Reading the interface between a minibinder and a FeoA-like protein

The surface covered by this binder is a largely nonpolar patch of beta strands, bordered by a helix and by loops that carry charged side chains. It belongs to the ferrous iron transporter FeoA-like domain-containing protein from Bacillota.

The target sequence: MDTQSLVPLSTLKQGEKAYVVDLELNGLLRRRVLDLGIVPGTSLQCVGTAPAGDPIAYLVRGTVIALRSEDARSIRVNSALV

The starting minibinder, 77 residues long: SNAYRVTFFFEDFPDESIKDFEEFLFEVFSAVVNIIKEEAEEEESEEELEEEIEELKEEAERAMREFEEFQAERENQ

All the structures and binding effects discussed here are computed, and none has been measured.

In the starting model, binder R5 and T7 make backbone hydrogen bonds along the target strand around V64. The binder continues as a loop, setting F8 and F13 against target A66, and its first helix then lays F24, V28, A31, V32 and I35 across the strands. Each mutant is made from the best design so far, called the parent, and is compared with it.

The first mutant carries D12L and E41R. Binder D12, in the loop, forms a salt bridge with target R32 and a backbone hydrogen bond to target R68, while E41 has no stable contact. Here the pair lowers predicted binding. L12 keeps the hydrogen bond and leans on R68, and binder E11 takes over the salt bridge, but the loop lets go of target D54. These shifts may explain the loss, although neither mutation is tested alone.

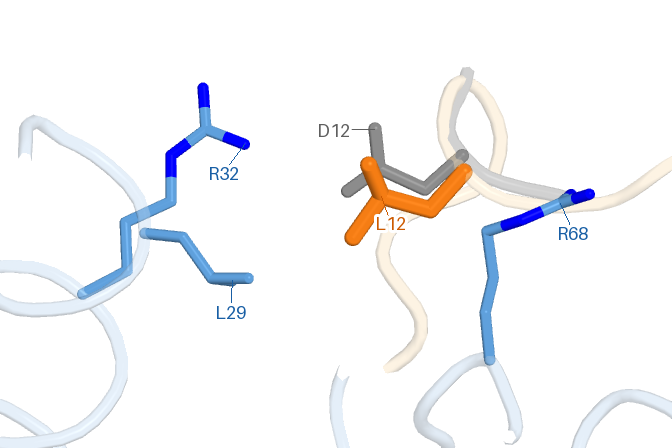
Binder D12L, with the old side chain in gray, the new one in orange, and target L29, R32 and R68 in blue. In every panel, a dashed line is a polar contact in that particular model; some don't hold up in repeat predictions, and the text doesn't count them.

Now take Y4Q with F24Y. Binder Y4 touches target G62, and F24, on the helix, sits among target T49, A50, P55, A57 and A66. With these mutations, the predicted hold on the target loosens greatly. The mutant cannot be placed reliably, so there are no new contacts to interpret.

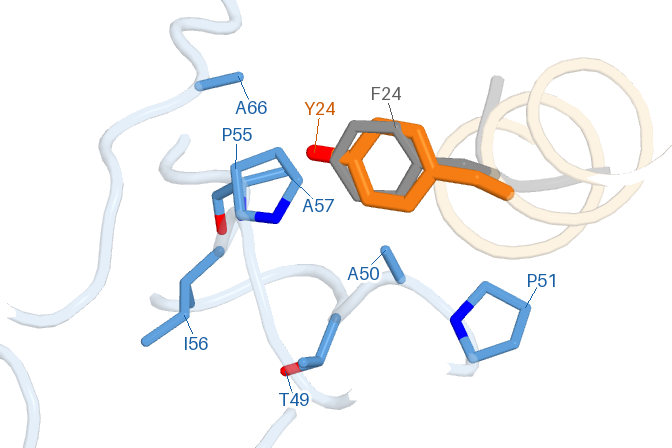
Binder F24Y near target T49, A50, P55, A57 and A66.

F24Y is next paired with V6L, at a loop position that rests against target V64. What this produces is much weaker predicted binding. L6 still meets V64, but Y24 loses target P55 and A66. Both F24Y mutants fare badly, which suggests that this nonpolar site has little room for a hydroxyl group, although the partner mutations may contribute.

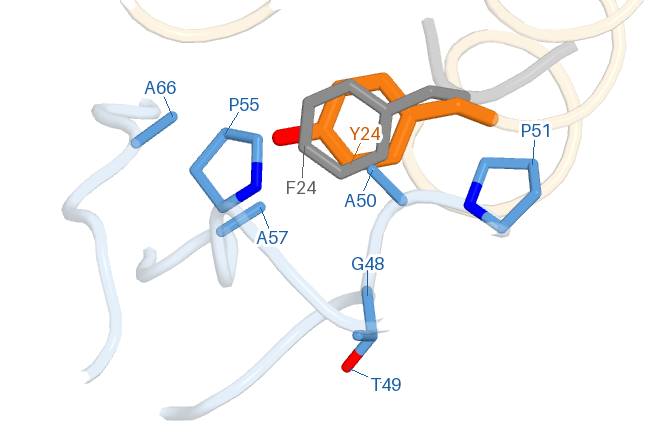
Binder F24Y among target G48, T49, A50, P55, A57 and A66.

D20Y and I35V both lie in the first helix, where D20 touches target P51 and I35 touches target Q45 and L59. Edited this way, the binder is expected to bind about as strongly as before, and the parent stays. Y20 keeps P51, and the shorter V35 keeps L59 but gives up Q45, a contact that seems dispensable.

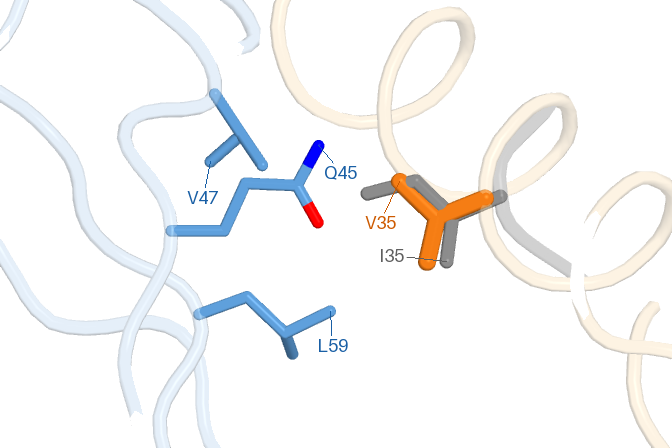
Binder I35V beside target Q45, V47 and L59.

Back in the loop, consider P14R and S17T. P14 lies against target D54 and R68, and S17 donates a hydrogen bond to the D54 backbone. The predicted call is no real difference. R14 stays against D54, and T17 keeps the hydrogen bond while reaching target P55. Threonine retains serine's hydroxyl, so it can plausibly do the same job.

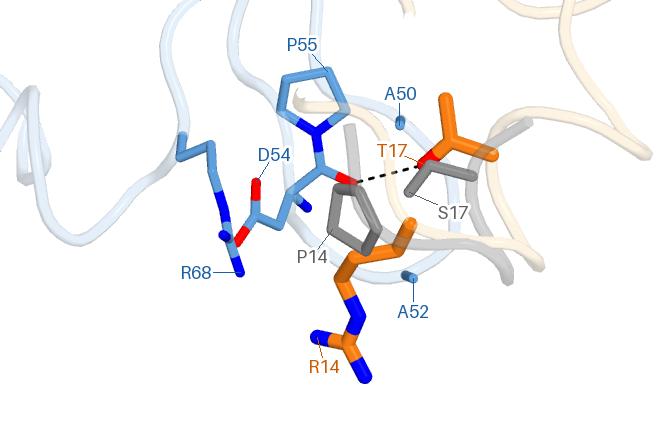
Binder S17T and P14R with target D54, P55 and R68.

The next mutant combines F8W with P14A. Binder F8 covers target V64, I65 and A66, while P14 sits by D54 and R68. Versus the parent, this is predicted to be the weaker binder. W8 loses I65, A14 makes no lasting contact, and the salt bridge from binder D12 to target R32 disappears. The larger ring may displace the loop, but its effect cannot be separated from the loss of proline.

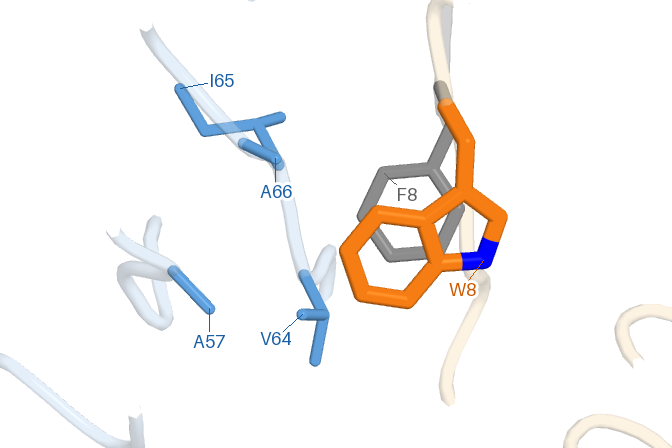
Binder F8W against target A57, V64, I65 and A66.

S17M, A31I and I35S alter the serine bonded to target D54, the alanine facing target V47, and the isoleucine on target Q45 and L59. Here the mutations sharply lower predicted binding. No dependable pose emerges. A lost hydrogen bond, crowding at position 31 and lost nonpolar surface at 35 are all possible causes.

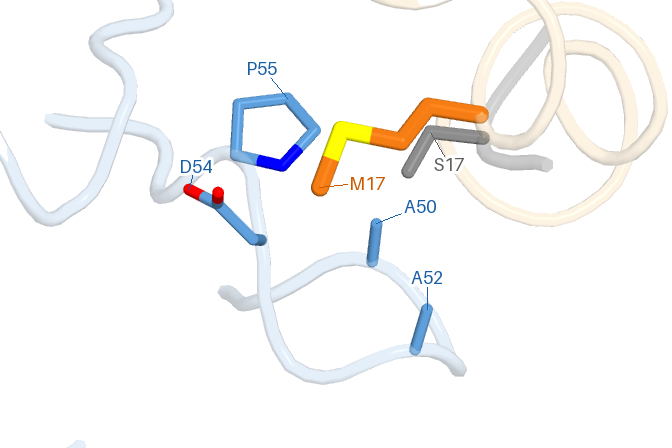
Binder S17M near target A50, A52, D54 and P55.

D12V and I35Y replace the binder's partner for target R32 and its contact with target Q45 and L59. With both, the modelled hold becomes far looser. The placement is again uncertain, so contacts cannot tell us which mutation is responsible.

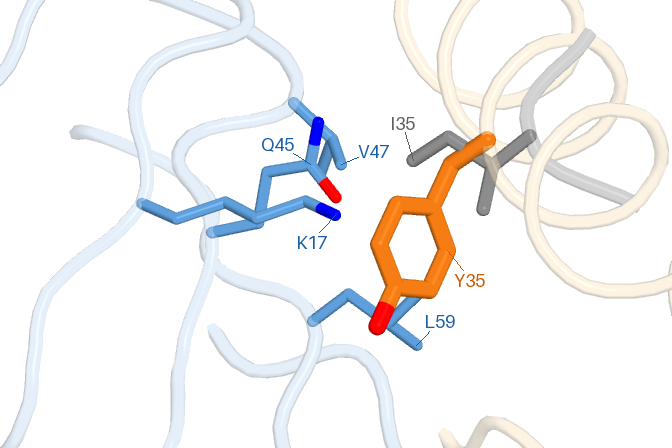
Binder I35Y, laid onto the parent's pose, with target K17, Q45, V47 and L59.

Y4F, P14V and F24L change the residues at target G62, at D54 and R68, and in the patch around A57, respectively. What they produce is weaker predicted binding. F4 adds target L59, but V14 falls out of contact, and L24 gains target G48 while losing P55, A57 and A66. Leucine appears to fill this site less completely than phenylalanine.

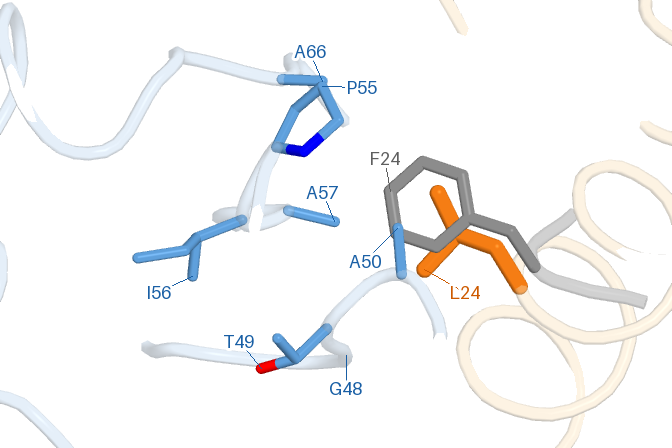
Binder F24L among target G48, T49, A50, P55, A57 and A66.

F24L now comes with R5M and P14Y. Binder R5 touches target T63 and bonds through its backbone to G62 and V64. This mutant is expected to bind about as strongly as the parent. M5 keeps the backbone bonds, which need no particular side chain, Y14 finds no steady partner, and L24 shifts as before. Leucine at 24 is therefore tolerable in some company, and the contacts do not clearly explain why the two mutants differ.

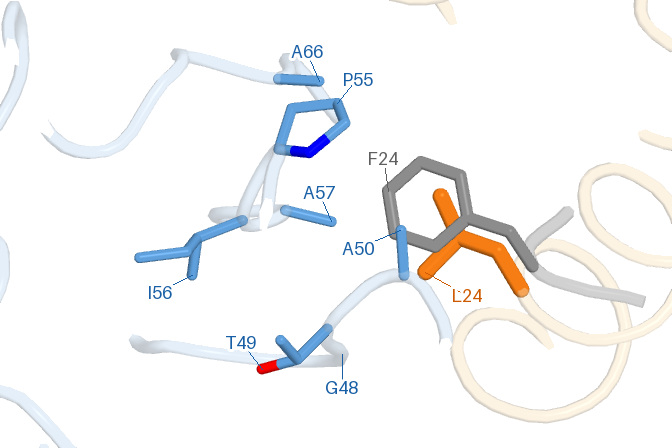
Binder F24L in this mutant, with target G48, T49, A50 and A57.

Next are A3N, D12F and E27L. Binder A3 only grazes target G62, E27 grazes target Q14 and V47 through T49, and D12 pairs with R32. The predicted call is far worse. N3 and L27 remain marginal, while F12 leaves R32 and R68 for target L29, and binder V6 and F8 lose target V64. The bulky ring may pull the loop out of position.

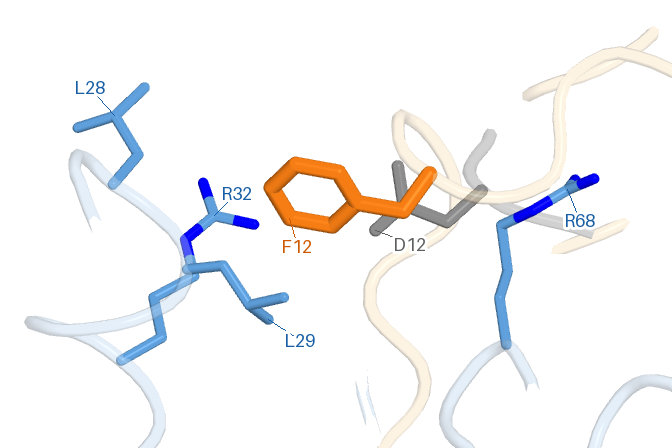
Binder D12F beside target L28, L29, R32 and R68.

T7A changes a residue whose backbone bonds to target V64, and P14R again replaces the proline by D54 and R68. Against the parent, this mutant is predicted to be about equally good. A7 keeps the backbone bond. R14 forms a salt bridge with D54 but also approaches the positive R68, so attraction and repulsion may cancel.

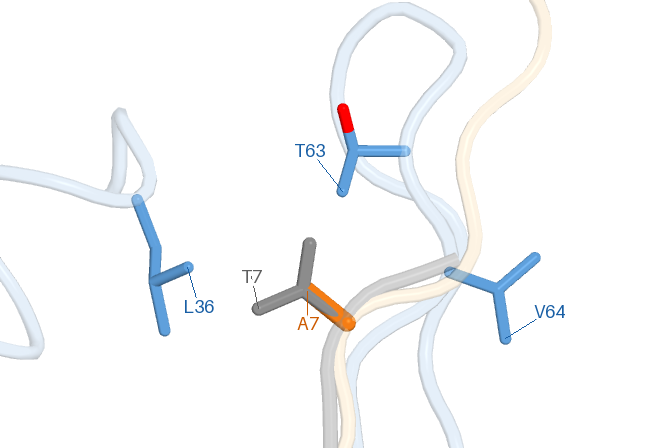
Binder T7A with target L36, T63 and V64.

D12L, P14R and E16F all fall in the loop. D12 and P14 engage the charged target residues R32, D54 and R68, whereas E16 merely brushes target A52. Here the mutations raise predicted binding, and this mutant becomes the parent. L12 lies against target A66 and R68, F16 covers target A50 and P55, and R14 has no steady contact. Elsewhere, binder E39 gains a salt bridge with target K17, and S17 loses its hydrogen bond. Since D12L and P14R brought no gain in earlier combinations, burial of nonpolar surface by F16 is an attractive explanation, but the mutations may depend on one another.

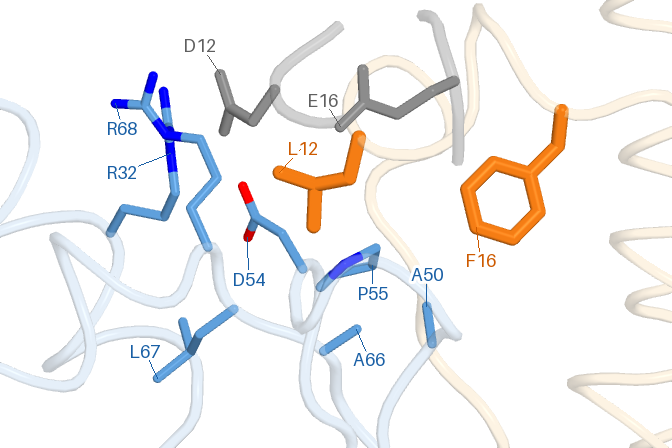
Binder D12L and E16F with target R32, A50, P55, A66 and R68.

On this parent we examine T7N, F9D and L25A. T7 bonds to the backbone of target V64, F9 rests on R32 and L36 of the target helix, and L25 has no stable target contact. With these mutations, the predicted hold is essentially unchanged, and they are not kept. N7 preserves the backbone bond and D9 forms a salt bridge with R32, perhaps making up for the lost ring.

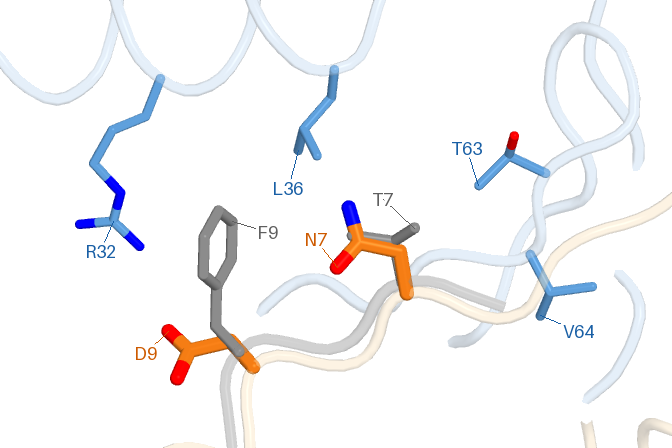
Binder T7N and F9D near target R32, L36, T63 and V64.

F16I, E27Q and A31L change the ring on target A50 and P55, the glutamate skimming the strand near T49, and the alanine on V47. The result is weaker predicted binding. Q27 gains a hydrogen bond to the T49 backbone and L31 reaches target Q14, but I16 only brushes A50 and D54. Losing the ring may cost more than the added helix contacts return.

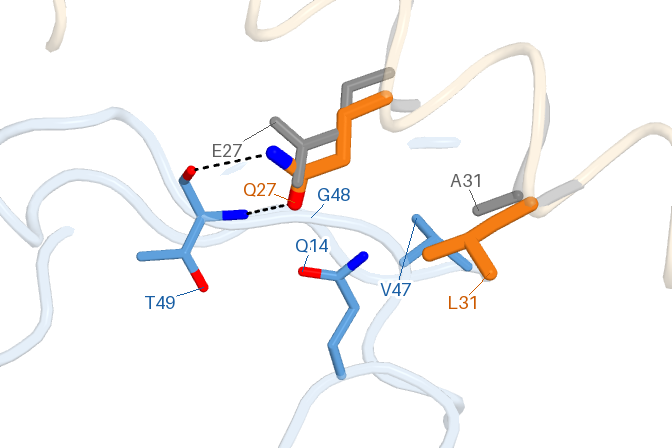
Binder E27Q and A31L with target Q14, V47, G48 and T49.

Now T7N and F9D are made with L25 left in place, again changing the residues at target V64 and at R32 and L36. So edited, the binder is expected to bind more strongly, and this mutant becomes the parent. N7 keeps its backbone bond, while D9 scarcely reaches R32, so the contacts do not explain the gain. The comparison with the earlier triple mutant does suggest that L25A is costly, perhaps because leucine supports the binder's own fold.

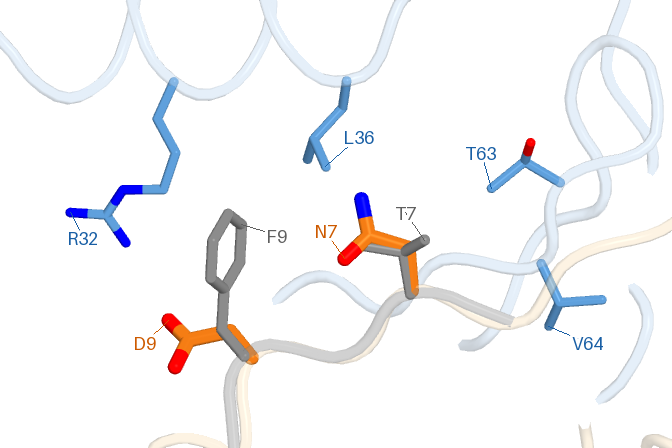
Binder T7N and F9D in the double mutant, with target R32, L36, T63 and V64.

N2H, I35V and E50Q include one interface residue, I35, on target Q45 and L59; binder N2 and E50 make no lasting contact. Versus the parent, the mutant is predicted to be an equally good binder, or nearly so, and is not adopted. V35 again keeps only L59, which apparently suffices.

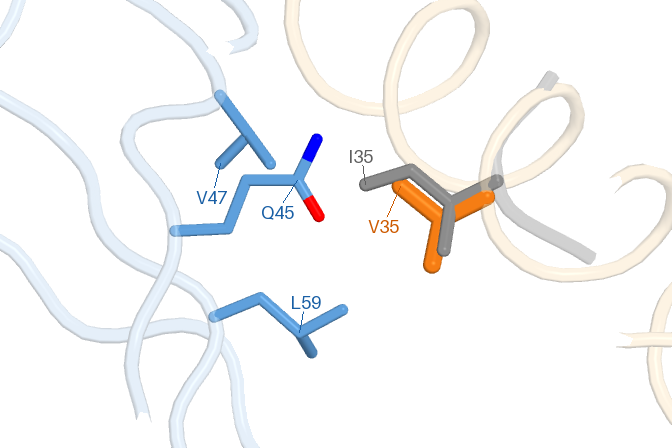
Binder I35V facing target Q45, V47 and L59.

F16D, V32A and E39D alter the ring on target A50 and P55, the valine on target V47, and the salt bridge to target K17. Here predicted binding falls steeply. D39 keeps the salt bridge, but D16 loses contact and A32 withdraws from V47. The likely cause is lost nonpolar packing at one or both sites.

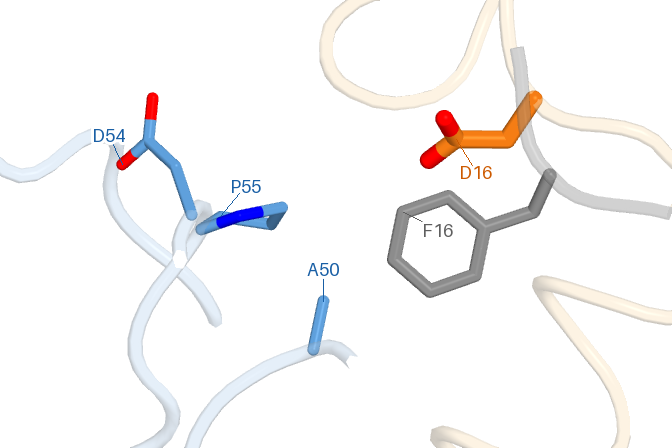
Binder F16D near target A50, D54 and P55.

The best design overall carries T7N, F9D, D12L, P14R and E16F, and is predicted to bind better than the start, with a confidently modelled interface.

Its sequence: SNAYRVNFDFELFRDFSIKDFEEFLFEVFSAVVNIIKEEAEEEESEEELEEEIEELKEEAERAMREFEEFQAERENQ

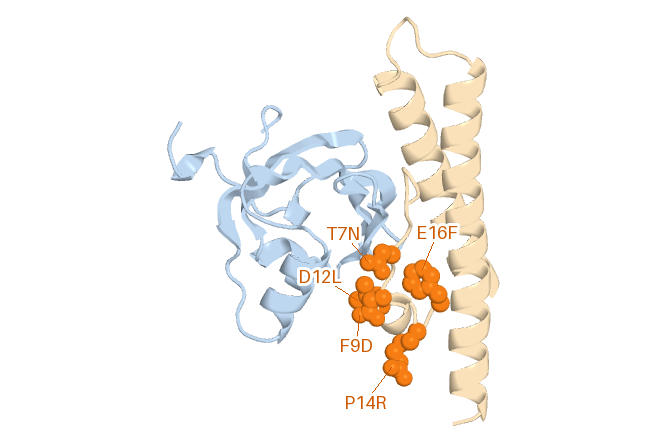
The final complex, with the target in pale blue, the binder in pale orange, and side chains that differ from the start as orange spheres.

For this target, the predictions favor a binder that pairs its backbone with the strand at V64 and covers the neighboring nonpolar surface. Binder positions 5 and 7 supply the backbone bonds and accept different side chains. Phenylalanines at 8, 13, 16 and 24, together with leucine at 12, cover the region around target A50, P55, A57 and A66, although F13 is never varied and L12 is favored only alongside R14 and F16. Along the helix, compact aliphatic residues at 28, 31 and 32 meet target V47, isoleucine or valine at 35 meets L59, and an acid at 39 pairs with K17. Asparagine at 7 and aspartate at 9 are favored as a pair, with leucine retained at 25.

The changes to avoid, each seen only in combination, are tyrosine at 24, tryptophan at 8, phenylalanine or valine at 12, isoleucine or aspartate at 16, larger residues at 31, alanine at 32, and serine or tyrosine at 35. Across the central patch, the predictions favor nonpolar side chains sized to fit their sites.